The binder, a nanobody, covered a surface of peptide methionine sulfoxide reductase from Flavobacteriaceae made up of strands bearing aromatic side chains, adjoining loops and the polar face of a helix.

Target sequence: MMLPYLNSIPEGFCKGFYNKTPYRITKQIFNKGKSGKIFAEASDGSDFISLNYYITKRGFLLKPCEMASEKVVHFLRNITLCNETLSRENHLQK

Starting binder sequence: QVQLVESGGGLVQPGRSLRLSCAASGYTISSRTLAWYRQAPGKQRELVASILIDGYLIYADSVKGRFTISRDNGKNTVYLQMNSLKPEDTAVYYCNVGGGRYWGQGTQVTVSS

Backbone model:
């Protein structure tokens, strides 16, 4: 269920919104796409998100970094990525 | 300077209630993620309850229906109402604001006969 939300986030840097708060989002991909790391930080310092994920033969594993899985899932389901900055081209946003 | 001061911990019998408070100074809690964590001896710190920046509430399964996180923005204070306390709730409880940015010193809660 969560894999489509993770796949919607481009590798590298992008911006998005959660509860009208801008977030800076970084995604790194490892092991030919079988694992990754996402870090998202609210621009006003109100919160941040940090997680690793793994795609294994037995299924998908979400490993938040010192935060509740429900917090990370809620964030991923409710973030809106910037259309003009979607993908790896957010520096072209003016 | 940011300070989070927890209070309300203590020794109580099973089935009793406690209310923890976390007063913030030098830092406004409105529009920020708020959380209570706890750590029992020999265990990793675990989330108890949180209010996310959009108001979404999270509770650990072990405390659902018994604990309530809340805030009073006017008093710049976060609360944890703990009802029907059990011995397994014994821990040091920590207030956390800003997603892990600021932590309180912790307050001991002991539930014992």
């Amino acid at each position: 269920m969560m894999l489509p939300y993770l796949n919607s986030i481009p590798e590298g840097f992008c911006k998005g919104f959660y509860n009208k708060t801008p977030y800076r989002i970084t995604k790194q991909i490892f092991n030919k796409g079988k694992s990754g790391k996402i870090f998202a930080e609210a621009s006003d310092g109100s919160d941040f998100i940090s997680l690793n994920y793994y795609i294994t033969k037995r299924g998908f594993l979400l490993k938040p970094c010192e935060m509740a899985s429900e917090k990370v899932v809620h964030f991923l389901r409710n973030i809106t990525l910037c259309n003009e900055t979607l993908s790896r081209e957010n520096h072209l946003q003016k | 300077q940011v300070q989070l001061v927890e209070s309300g911990g203590g020794l109580v019998q099973p089935g009793r209630s406690l209310r923890l408070s976390c007063a913030a100074s030098g830092y406004t809690i409105s529009s920020r993620t708020l959380a209570w964590y706890r750590q029992a001896p020999g265990k990793q710190r675990e989330l108890v309850a949180s209010i996310l920046i959009d108001g979404y509430l999270i509770y650990a399964d072990s405390v659902k229906g018994r604990f309530t996180i809340s805030r009073d923005n006017g008093k710049n204070t976060v609360y944890l109402q703990m009802n029907s306390l059990k011995p397994e709730d014994t821990a040091v409880y920590y207030c956390n604001v800003g997603g892990g940015r600021y932590w309180g010193q912790g307050t001991q809660v002991t539930v014992s006969s």

Residues were numbered sequentially along each chain, not by an antibody scheme. All structures were modelled, and every binding outcome was predicted from them rather than measured. In each round, a script altered the best design so far, called the parent sequence.

In round 1, D54K was predicted to leave the binder holding the target far less tightly. In CDR2, D54 had hydrogen-bonded to target Y18 and H74 and rested against Y18 and N19. The lysine variant could not be placed reliably, perhaps because a long, positive side chain did not fit a site occupied by a short polar one. D54 was retained.

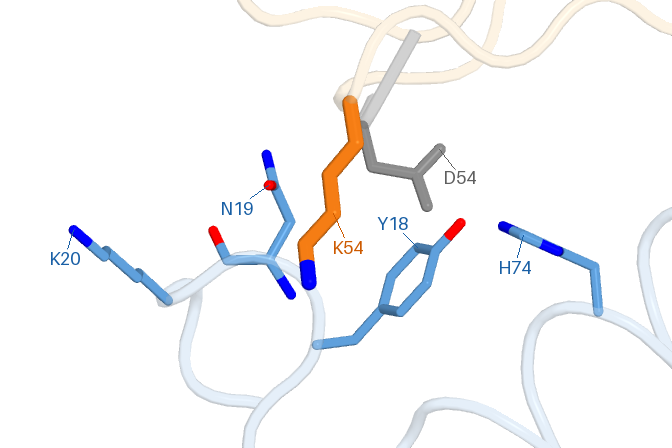
D54K laid onto the parent pose near target Y18, N19, K20 and H74, with the old side chain gray, the new one orange and target residues blue. Here and below, any dashes link polar atoms that lie close in one sampled model; the discussion ignores those that don't recur across predictions.

In round 2, T33R pushed predicted binding sharply downward. CDR1 residue T33 had made a backbone-to-backbone hydrogen bond with target S46 and had both hydrogen-bonded to and lain against D47. No dependable binding mode emerged with arginine. Although its charge complemented D47, its bulk plausibly prevented such a close approach to the loop. The change was discarded.

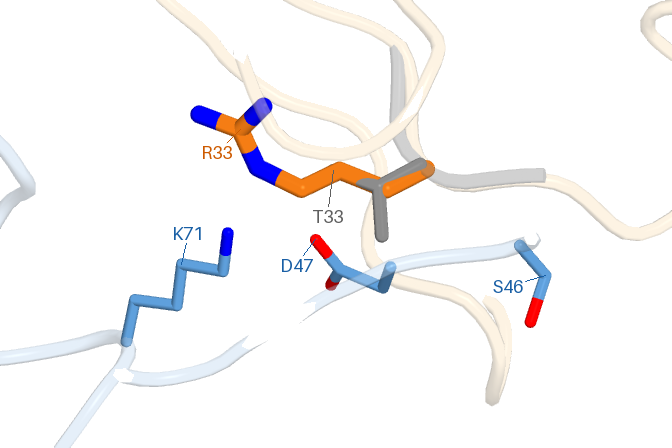
T33R laid onto the parent pose, with target S46, D47 and K71.

Against the parent sequence, the L52E variant of round 3 lost heavily on predicted affinity. L52, in CDR2, had leaned on K71 and H74 of the target helix, whereas the variant's placement was uncertain. Glutamate could in principle pair with lysine, but the site seemed to prefer a nonpolar cover to a partly buried charge. L52 stayed.

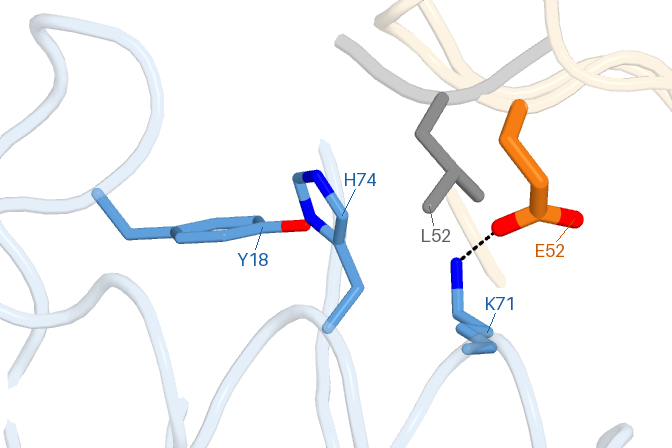
L52E beside target Y18, K71 and H74.

Round 4 combined L52V and Y56N, and the binder's modelled hold became much looser. Alongside the helix contacts of L52, CDR2 residue Y56 had hydrogen-bonded to target E70 and covered E70 and H74. The variant had no well-defined pose. Both replacements were shorter and may have failed to reach the helix, though their effects could not be separated. Neither was kept.

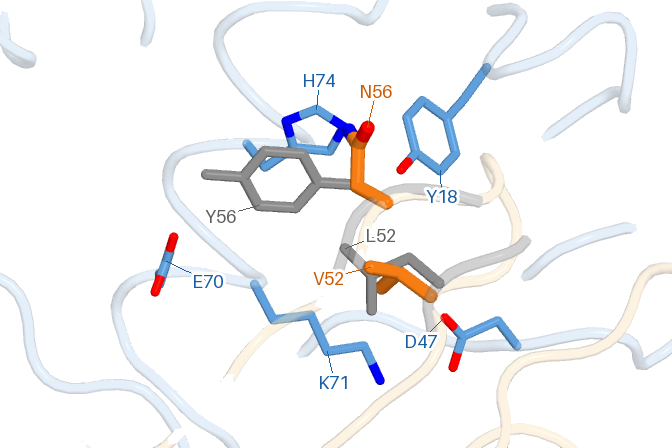
L52V and Y56N laid onto the parent pose, with target Y18, D47, E70, K71 and H74.

G100P, in round 5, gave a far worse predicted binder. G100 in CDR3 had only grazed target F48, so lost contact hardly explained why the variant lacked a credible pose. Proline restricts the backbone and may have distorted the loop. The starting sequence remained the parent.

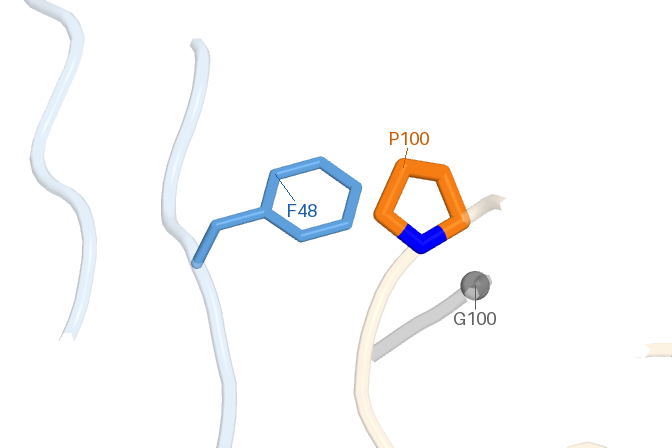
G100P laid onto the parent pose, with target F48.

In round 6, I53N and G100L were predicted to leave the binder gripping more tightly. In CDR2, I53 had contacted target Y18, N19, Y23 and S46, with a backbone hydrogen bond to N19. N53 instead hydrogen-bonded to Y23 and S46 and lay against D47, its amide plausibly suiting these polar neighbours. L100 rested on target F48 and E66, and binder R45 gained a salt bridge to E66. This round alone could not apportion the gain, and both changes entered the parent sequence.

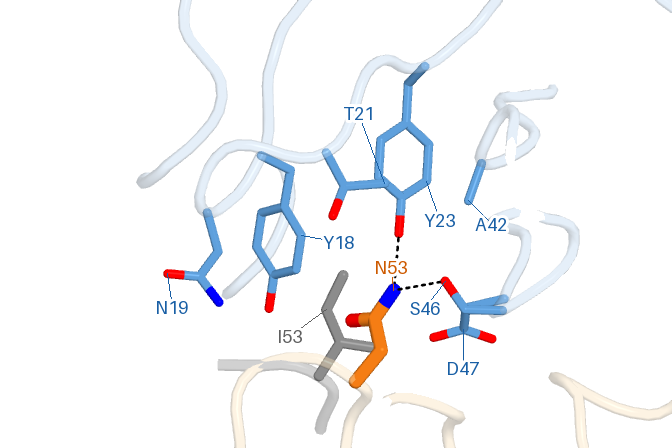
I53N among target Y18, N19, Y23, S46 and D47.

In round 7, Y27L with S31T moved predicted binding essentially nowhere. Both lay in CDR1, at the edge of the interface. Y27 had brushed target G45 and L27 made no lasting contact, while T31 skimmed target S46 just as S31 had. Neither change was adopted.

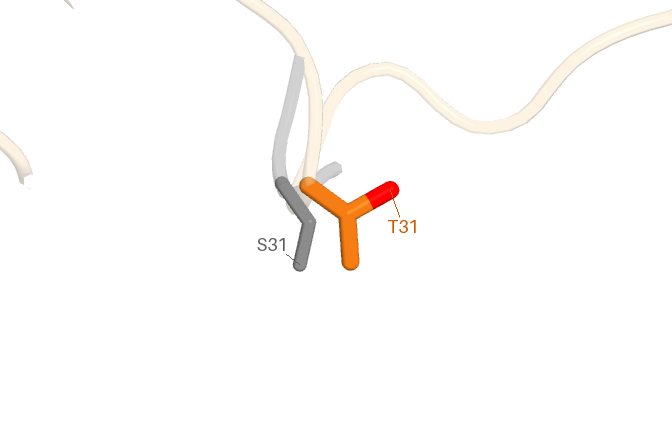
S31T, with no target residue close enough to be drawn.

Compared with the parent sequence, the round 8 variant carrying T33H and D54Q lost by a wide margin on predicted affinity. The changes replaced the short residues that hydrogen-bonded to target S46 and D47 and to Y18 and H74, respectively, and no reliable complex resulted. Either larger side chain could have crowded its site. Both were dropped.

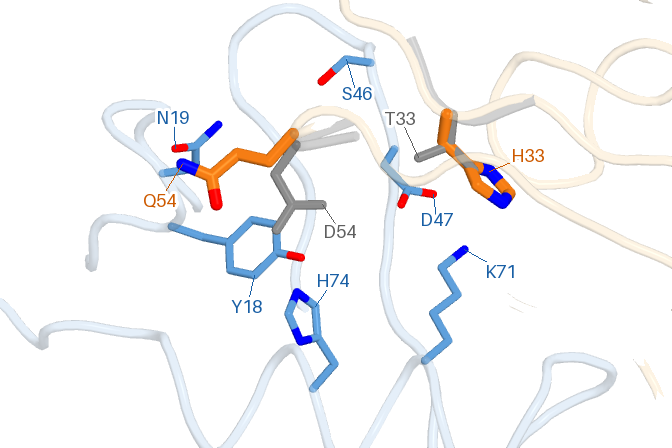
T33H and D54Q laid onto the parent pose, with target Y18, N19, S46, D47 and H74.

The change in round 9 was D54S, and it tightened the binder's computed hold. Serine kept the hydrogen bond to target Y18 and the contacts with Y18 and N19, but not the bond to H74. Binder N53 gained contact with Y18, while binder R45 lost its salt bridge to target E66. These exchanges did not clearly explain the gain, although a small neutral hydroxyl may have been easier to bury than a carboxylate. S54 was carried forward.

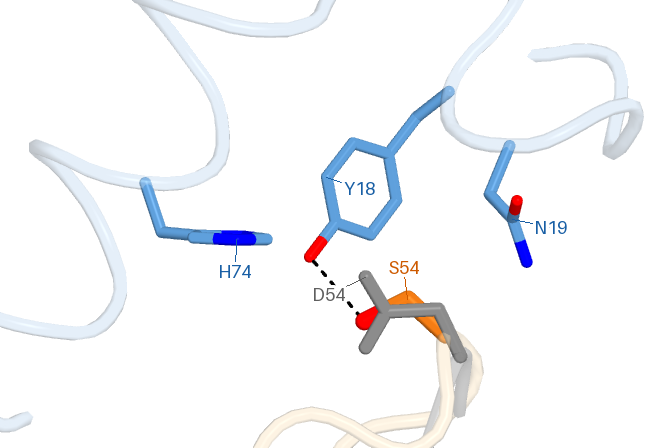
D54S beside target Y18, N19 and H74.

S54Y with G98N, in round 10, made a much poorer binder in the prediction. S54 had sat against target Y18 and N19, and G98 in CDR3 had lightly touched the target stretch from G45 to F48. The variant could not be positioned with confidence, suggesting that one or both sites lacked room for so much added bulk. The parent sequence stood.

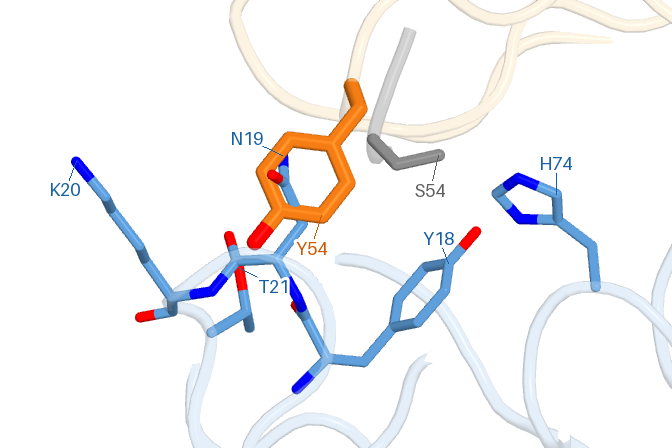
S54Y laid onto the parent pose, with target Y18, N19, K20, T21 and H74.

In round 11, S31G was predicted to leave binding about as tight as before. Glycine, like serine, made only glancing contact with target S46. Binder R101 gained a hydrogen bond to the backbone of target G45 without evident benefit, and the change was not kept.

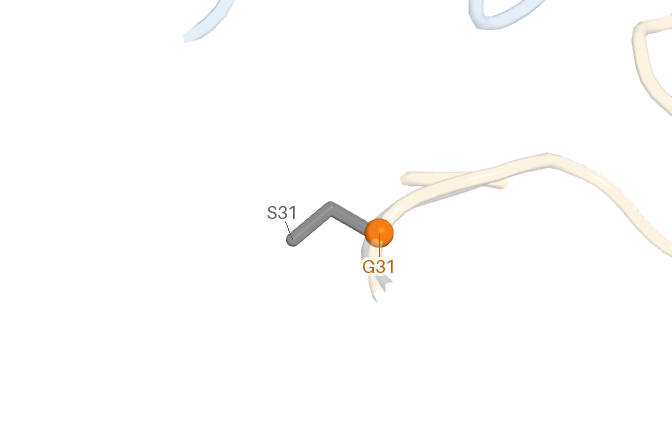
S31G, with no target residue near enough to be shown.

In round 12, Y27N shifted computed binding in neither direction. The faint contact of binder Y27 with target G45 disappeared, as did the contact of binder N53 with target Y18, suggesting that neither mattered much. The parent sequence was unchanged.

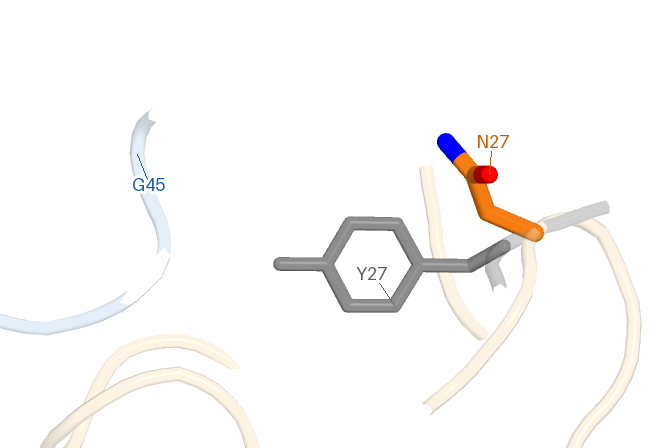
Y27N near target G45.

Against the parent sequence, the N53I reversion in round 13 lost badly on predicted affinity. Isoleucine lacked the amide of N53, which had hydrogen-bonded to target Y23 and S46, and no trustworthy pose was found. This isolated the value of N53, which was retained. Because I53 had been accommodated in the starting design, its cost apparently depended on the changes made since.

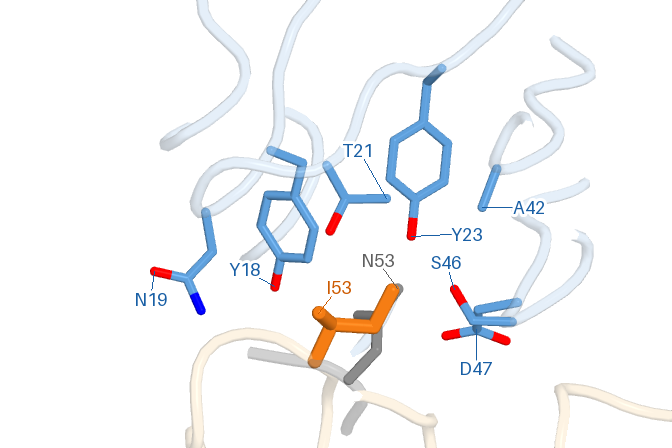
N53I among target Y18, N19, Y23, S46 and D47.

Round 14 introduced the reversion L100G, and the modelled hold was neither appreciably tighter nor looser. Leucine's packing against target F48 dwindled to a light touch, while binder Y27 gained a hydrogen bond to the backbone of target G45. With round 13, this pointed to N53 as the likelier source of the gain in round 6. L100 remained in the parent sequence.

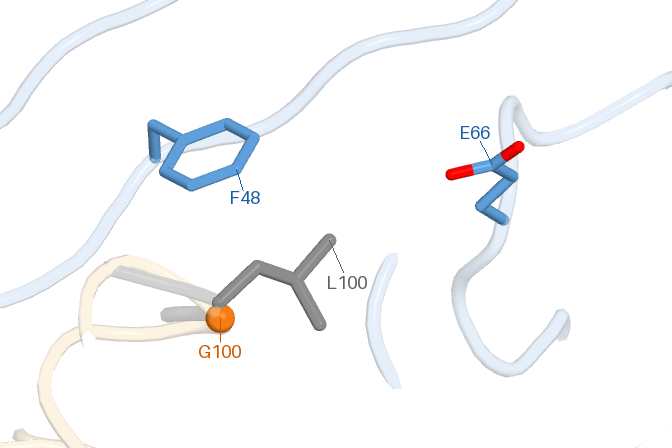
L100G beside target F48 and E66.

Y27S with G98A, in round 15, yielded a better predicted binder. S27 gave up tyrosine's marginal contact with target G45, A98 skimmed G45 through F48 as glycine had, and binder N53 settled against target S46. The contacts offered little explanation. Alanine may have steadied CDR3 while adding minimal bulk, but neither change was tested alone. Both were carried forward.

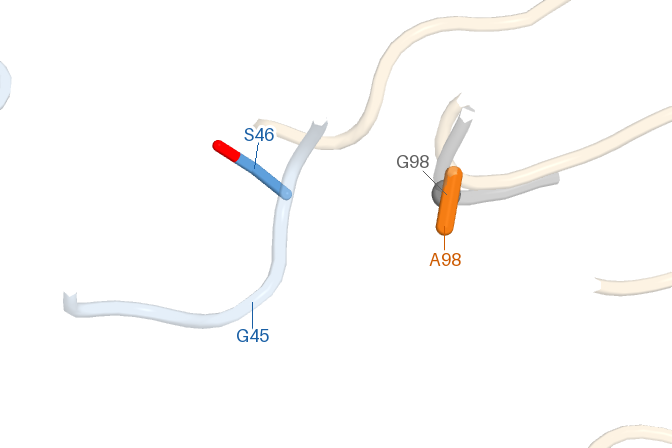
G98A near target G45 and S46.

In round 16, S31R and L52T were predicted to leave the binder far more weakly attached. S31 had scarcely met target S46, whereas L52 had rested on target K71, and the variant had no convincing placement. Losing leucine would fit the earlier results at position 52, but interference from the large arginine could not be excluded. Both changes were discarded.

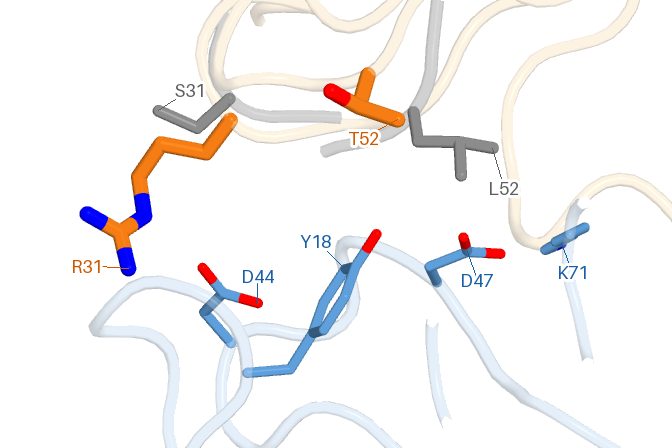
S31R and L52T laid onto the parent pose, with target Y18, D44, D47 and K71.

The best design overall came from round 15. It carried Y27S, I53N, D54S, G98A and G100L, had a confidently modelled interface, and was predicted to bind far better than the starting design.

Final binder sequence: QVQLVESGGGLVQPGRSLRLSCAASGSTISSRTLAWYRQAPGKQRELVASILNSGYLIYADSVKGRFTISRDNGKNTVYLQMNSLKPEDTAVYYCNVAGLRYWGQGTQVTVSS

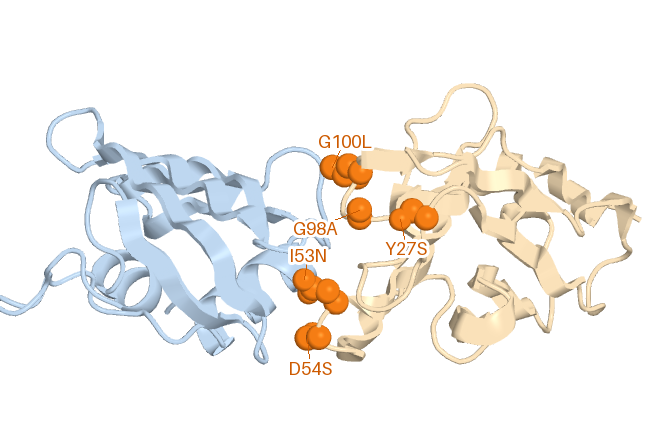
The final complex, with the target pale blue, the binder pale orange and the side chains that differ from the start as orange spheres.

Overall, the predictions favored compact polar residues at the heart of the interface: binder T33 against target S46 and D47, N53 bonded to target Y23 and S46, and S54 against target Y18 and N19. Along the target helix, the favored design used larger nonpolar or aromatic side chains, with L52, Y56 and I58 covering E70, K71 and H74. Binder R32 lay against target S46 and binder R101 formed a salt bridge with target E41, although R32, R101 and I58 were never varied.

Binder positions 27 and 31 tolerated modest substitutions, position 100 accepted leucine or glycine, and position 98 accommodated glycine or alanine. The predictions disfavored long or bulky residues at 33 and 54, glutamate at 52, a return to isoleucine at 53, and proline at 100. Shorter residues at 52 and 56, arginine at 31 and asparagine at 98 also warranted caution, though each was seen only alongside another change.